Side-chain replacements in a minibinder for tubulin-specific chaperone A

The target is tubulin-specific chaperone A from Saccharomycetales.

Target sequence: MPPSTLEIKVNAIKRLTKERGIYAQEVKDQQAQVQALKDQDADVYEIKKQEEVLEEGQRMIPELEDKIATHRQALKEYLETYSGDEDVTEAKELVA

Starting binder: SEVRREFERLLKKAEKIFGEPGRAAFERIRAIVEIALEGEEDPGELMDEPAMPFDPDNDDQINLLVEFRKAFRALGRELERRRRALHQ

This is the structural model for those sequences.
């Protein structure tokens, strides 16, 4: 069965939110990794490389937040004229 | 290249998780992303609405999407590096 427009919009927000959570955890882990390397007096070049990886992950978080905000606004507008019979409880919670 | 090898690994993983229709869908997205990145578009937007059903409560599916997003951004950086080298 193909998903409905409501399901597509809800699932996109849920997916992006879970992606953001995974990236946020990876940033925390990478921060700990960088600190561990500094505590071990690791080579400055190795520390620099790991800091670049960390910065990349940090940039992903605001990009995902922007995408989530865009999808939430689209869902909010979709619900304003929704006249179907699907359960909209979860969708309304996502845009509250 | 290392970026292309990562995409091939991820495509095999997509086939395991979603079957052949899933692998084909992600391969199509990769091809479109490669063309679009010559025009400097953000490939992350192409991943926001996958062409196939997925379950956002399935961690294997979500983790795969995260890996693909990282791979698409790595491809974009490689293409930008090549473009800058051509403008030397």
């Amino acid at each position: 069965m193909p998903p409905s427009t409501l399901e597509i919009k809800v699932n996109a927000i849920k997916r992006l939110t879970k992606e953001r959570g995974i990236y946020a955890q990876e940033v925390k882990d990478q921060q700990a990794q960088v600190q561990a390397l500094k505590d071990q007096d690791a080579d400055v070049y190795e520390i620099k490389k790991q800091e670049e990886v960390l910065e990349e992950g940090q940039r992903m978080i605001p990009e995902l937040e922007d995408k989530i905000a865009t999808h939430r606004q689209a869902l909010k507008e979709y619900l304003e004229t929704y006249s179907g019979d699907e359960d909209v409880t979860e969708a309304k919670e996502l845009v509250a | 290249s290392e970026v292309r090898r990562e995409f091939e690994r991820l495509l095999k993983k997509a086939e395991k998780i979603f079957g052949e229709p899933g692998r084909a869908a992600f391969e199509r997205i990769r091809a479109i992303v490669e063309i679009a990145l010559e025009g400097e578009e953000d490939p992350g937007e192409l991943m926001d609405e996958p062409a196939m059903p997925f379950d956002p409560d399935n961690d294997d599916q979500i983790n795969l999407l995260v890996e693909f997003r990282k791979a698409f951004r790595a491809l974009g950086r490689e293409l930008e590096r090549r473009r800058r080298a051509l403008h030397q």

All structures and binding outcomes here are computer predictions, not measurements.

1. The starting binder is the first template, the design against which variants are compared. N63M/L65W alters its helix 4, where N63 grazes target I22 and L65 rests on target R15. Predicted binding is about the same, and the template stays. M63 packs against target I22 and W65 reaches target E19 as well as R15, but binder M47 and P50 lose their contacts with R15. The gains and losses may cancel.

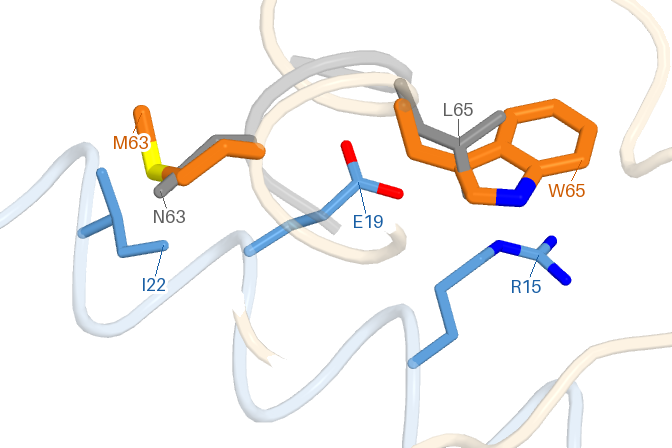
N63M/L65W beside target R15, E19 and I22, with old side chains gray, new ones orange and target residues blue. Dashes in these pictures mark polar contacts in a single prediction; a bond that most other predictions lack is treated as absent in the text.

2. D42L/D48K replaces two aspartates. Loop residue D42 has no steady target contact, while D48 in helix 3 forms a salt bridge with target K67, lies against H71 and hydrogen-bonds to R15 through its backbone. The variant scores below the template and has no reliable bound structure. A lysine facing target K67 could turn attraction into repulsion, though D42L may also contribute.

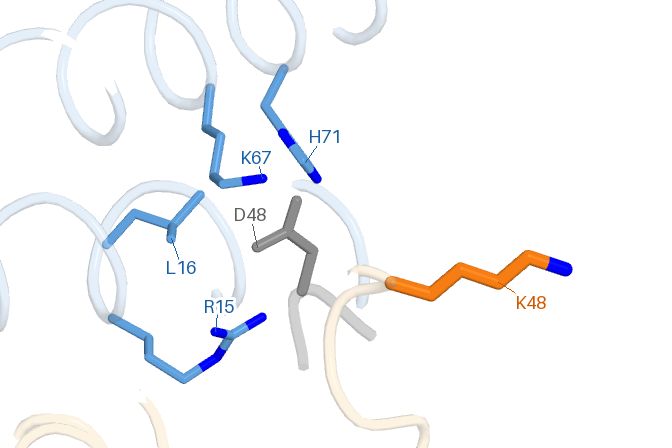
D48K laid onto the template's pose, with target R15, L16, K67 and H71.

3. V66I/R73V changes helix 4. V66 sits against target E19, I22 and Y23, and R73 lies on target M60, pairing with E63 close to the like-charged R59. The predicted effect is negative, and the binder's placement becomes uncertain. Isoleucine may crowd the space valine fills, but the two replacements cannot be separated.

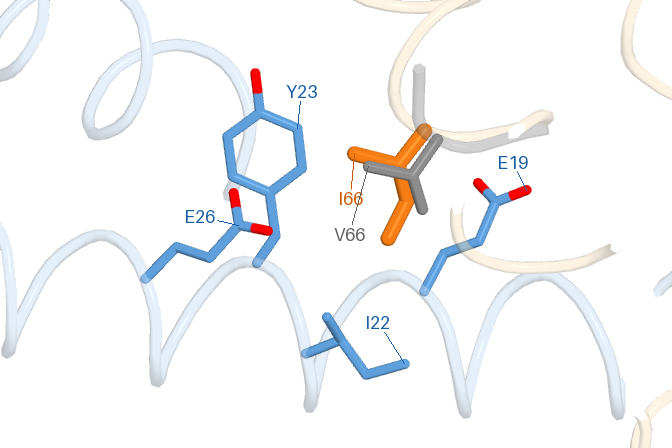
V66I among target E19, I22, Y23 and E26.

4. In D48E/D57N, the original D48 pairs with target K67 and loop residue D57 with target K18. This variant is inferior by the score and yields no dependable complex. Glutamate keeps the charge but lengthens the side chain, while asparagine keeps the size but removes the charge, so either salt bridge could suffer.

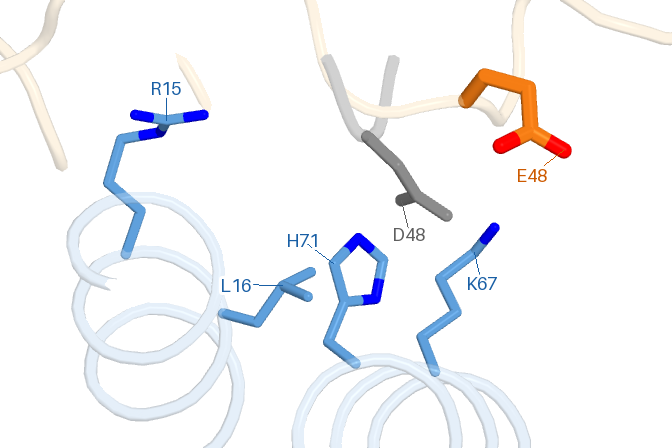
D48E near target R15, L16, K67 and H71.

5. P50L/K70R replaces a helix 3 proline that touches target R15 and a helix 4 lysine that lies along target Y23 to pair with E26. The variant is predicted to bind worse, with no clear binding mode. Leucine's bulk or arginine's broader tip might fit poorly, but no contacts are available to decide.

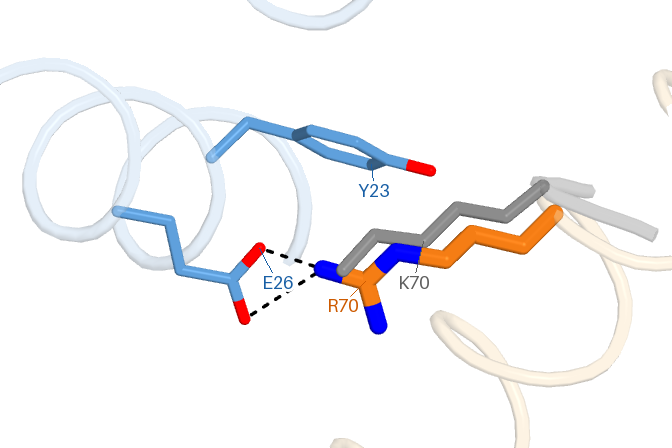
K70R beside target Y23 and E26.

6. I62Y/L65F puts aromatic rings on helix 4, where I62 packs against target R15 and K18, and L65 against R15. It scores far below the template, and no trustworthy arrangement emerges. Since position 65 accepted tryptophan in variant 1, crowding by Y62 is the likelier cause.

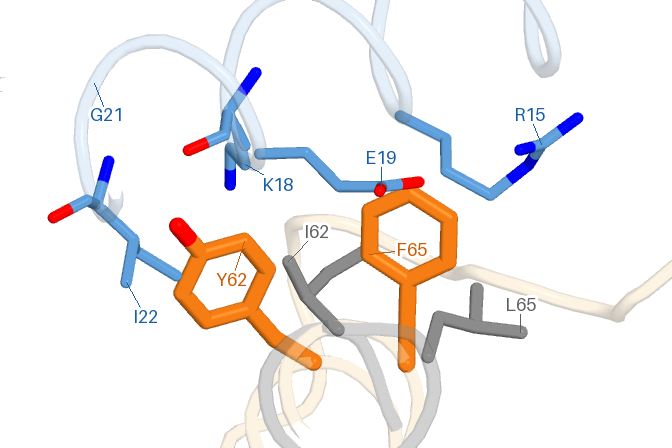
I62Y/L65F laid onto the template's pose, with target R15, K18, E19, G21 and I22.

7. D57N/R73S removes the charges that pair with target K18 and E63, respectively. Predicted binding is worse, and the complex is poorly defined. Giving up both salt bridges together may cost more than this template can bear.

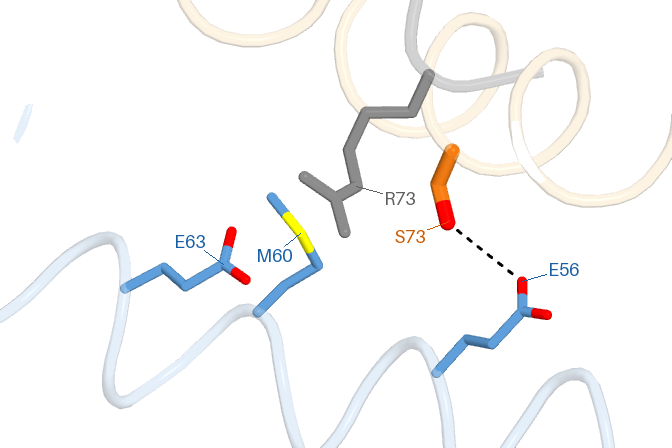
R73S near target E56, M60 and E63.

8. M47Q/D57H replaces M47 in helix 3, whose backbone hydrogen-bonds to target R15, and D57, the partner of target K18. The predicted effect is strongly negative, with no credible docked structure. Histidine is bulkier than aspartate and lacks its negative charge, which may suit the target's lysines poorly; the share due to M47Q is unknown.

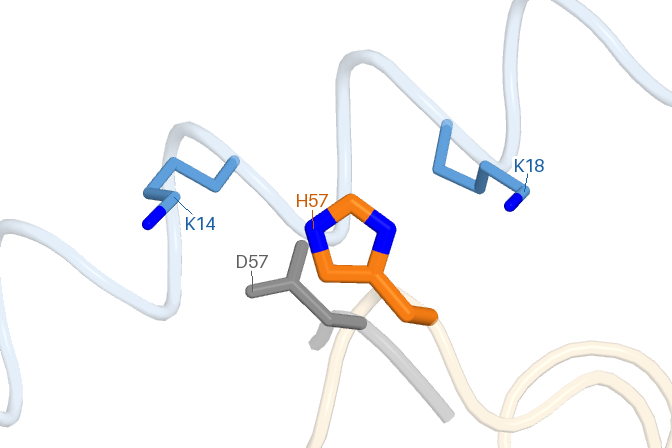
D57H beside target K14 and K18.

9. L65V/R77H shortens two helix 4 residues: L65, on target R15, and R77, salt-bridged to target E56. The variant scores about level with the template, which is retained. V65 touches target R15 and E19, H77 only brushes E56, and binder M47, D48 and P50 lose contacts with R15. Position 65 appears tolerant of size, and the bridge to E56 seems dispensable here.

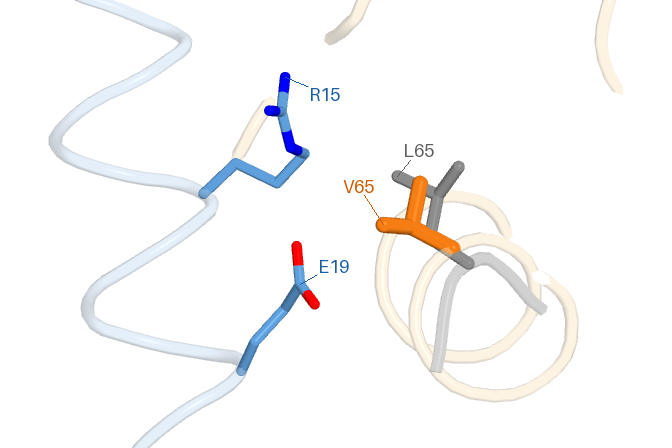
L65V beside target R15 and E19.

10. A24G/R73S combines a change in helix 2, where A24 has no steady target contact, with removal of the arginine that meets target M60 and E63 near R59. The variant is far superior by the score and becomes the template. Neither new residue contacts the target steadily, but the backbone hydrogen bonds to target R15 move from binder M47 and D48 to P50, M52 and F54. Binder D57 now pairs with target K14. Relief of repulsion from target R59, or altered packing within the binder, may allow this shift. R73S also appeared in the poorer variant 7, so it cannot take the credit alone.

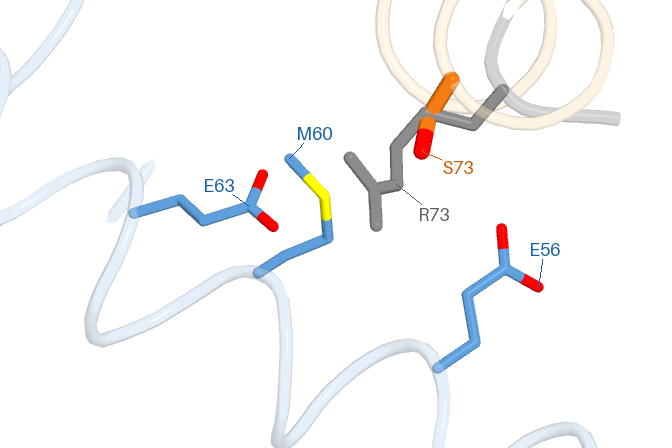
R73S with target E56, M60 and E63.

11. E2A/D57N removes a helix 1 glutamate with no steady target contact and the loop charge paired with target K14. The variant is predicted to bind much worse than the new template. N57 barely reaches target K14 and K18, and binder P50 and F54 lose their backbone bonds to target R15. F54 packs on R15 instead and binder S73 hydrogen-bonds to target E56, apparently too little to offset a loosened loop.

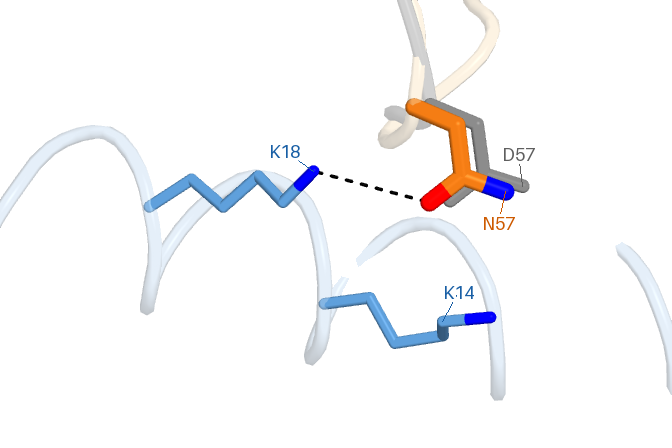
D57N near target K14 and K18.

12. E6R/D57N reverses the charge of E6, a helix 1 residue without a steady target partner, and again neutralizes the aspartate facing target K14. The score falls far below the template's. R6 only grazes target E56, N57 only grazes target K14 and K18, and binder P50 loses its backbone bond to target R15. The resemblance to variant 11 suggests that D57N weakens this template's hold around R15.

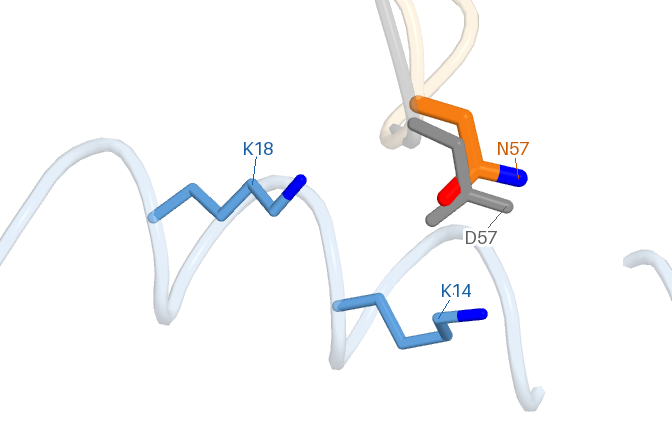
D57N beside target K14 and K18.

13. P43A/D57N joins replacement of a helix 3 proline, which has no steady target contact, to the same change opposite target K14. This variant is far inferior by the score, and its position on the target is unresolved. Loss of the salt bridge is again a plausible cause.

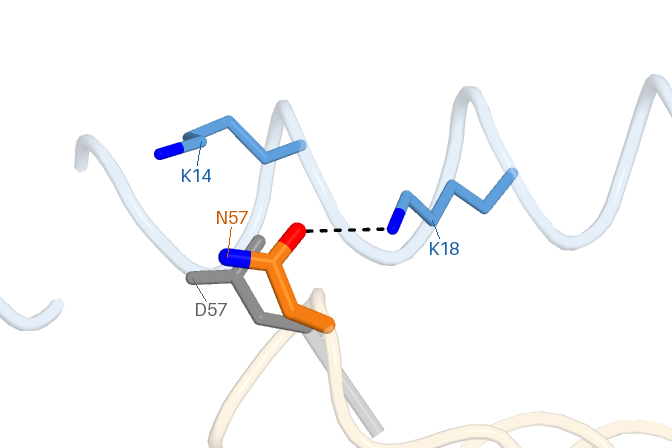
D57N with target K14 and K18.

14. P50A/D57N replaces P50, which packs on target I8 and hydrogen-bonds to R15 through its backbone, together with D57, the partner of target K14. The predicted effect is positive, and the variant becomes the template. A50 makes no steady target contact. Binder A51 gains a backbone bond to target R15, M52 trades its own for packing on target I8, and N57 hydrogen-bonds to target K14. Every earlier variant containing D57N scored below its template, so removing the rigid proline may let this segment settle in a way that suits asparagine. P50A is not tested alone.

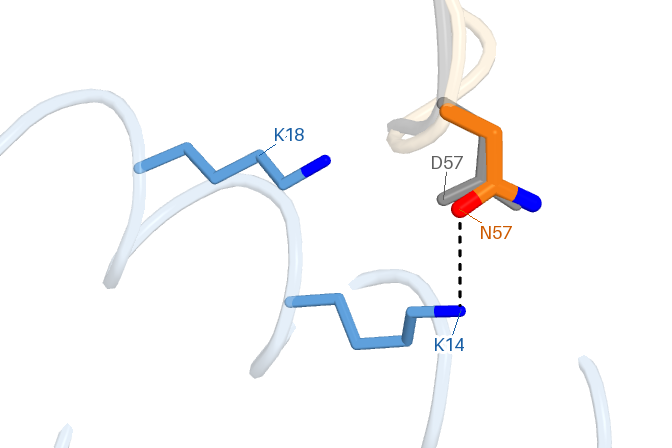
D57N facing target K14 and K18.

15. E6R/L79Q changes residues in helices 1 and 4, neither in steady contact with the target. Predicted binding is essentially unchanged, and the template stays. R6 forms a salt bridge with target E56, while Q79 makes no lasting contact. An exposed ion pair may gain little, since both partners must shed water to form it.

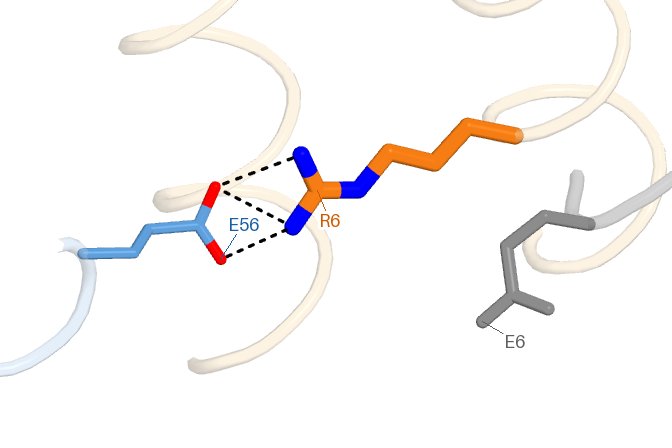
E6R beside target E56.

16. E6R/P43A also replaces two residues without steady target partners. It scores on a par with the template and is not carried forward. R6 again pairs with target E56, and A43 has no steady contact. Both replacements are tolerated here, which supports D57N as the main liability in variants 12 and 13, where P50 was still present.

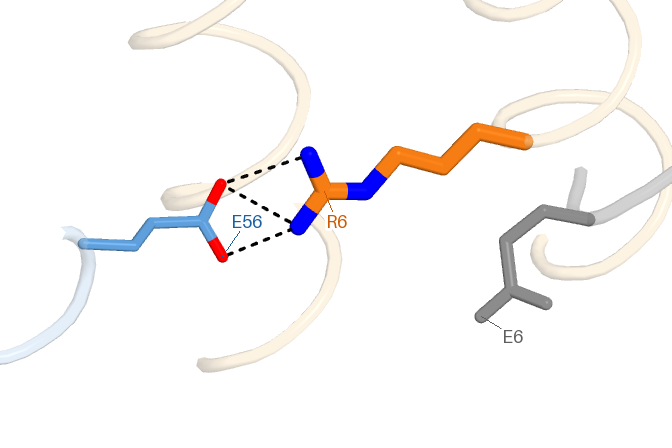
E6R with target E56.

17. A51W/R69L replaces A51, whose backbone bonds to target R15, and helix 4 residue R69, which pairs with target E19 and packs on M60 and L64 near the like-charged K67. The variant is predicted to bind far worse, and no convincing complex forms. Leucine cannot keep the salt bridge, and tryptophan may displace the backbone from target R15; either could be responsible.

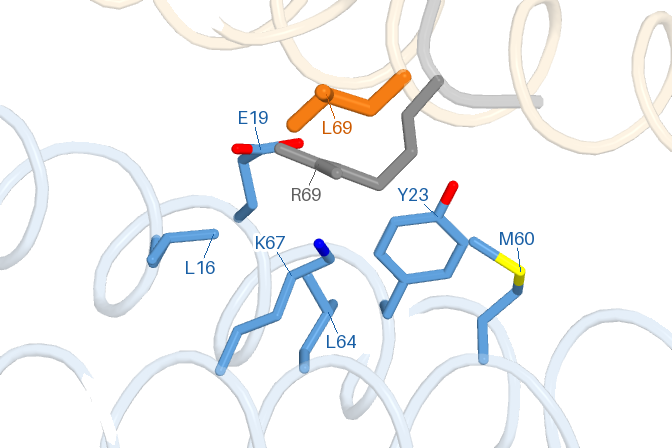
R69L laid onto the template's pose, with target L16, E19, Y23, M60, L64 and K67.

The best design is variant 14, which carries A24G/P50A/D57N/R73S. It is predicted to bind far better than the starting binder, with a confidently modelled interface.

Final binder: SEVRREFERLLKKAEKIFGEPGRGAFERIRAIVEIALEGEEDPGELMDEAAMPFDPNNDDQINLLVEFRKAFSALGRELERRRRALHQ

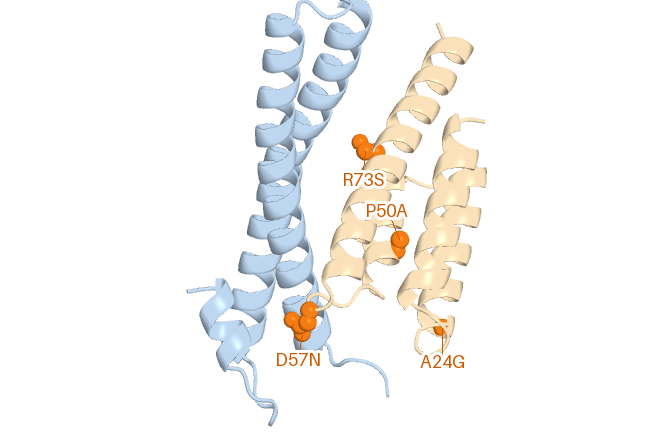
The final complex, with the target pale blue, the binder pale orange and side chains that differ from the start as orange spheres.

The predictions favor a binder that surrounds target R15, with backbone hydrogen bonds from positions 51 and 54 and packing from P56, I62 and L65. Nonpolar side chains carry the neighboring contacts: binder M52 on target I8, and V66 on target E19, I22 and Y23. Position 65 tolerates both valine and tryptophan, whereas variants enlarging 62 or 66 score lower.

Around this core, the favored design keeps complementary charges, with binder D48 opposite target K67, R69 opposite E19 and K70 opposite E26. Extra pairing with target E56 brings no evident predicted gain. A small serine at 73 is favored in combination with G24, and asparagine at 57 only alongside A50; with proline at 50, aspartate is preferred. The predictions argue against bulk at 51, 62 and 66, a positive charge at 48 and loss of arginine at 69, although each of these cautions rests on paired replacements.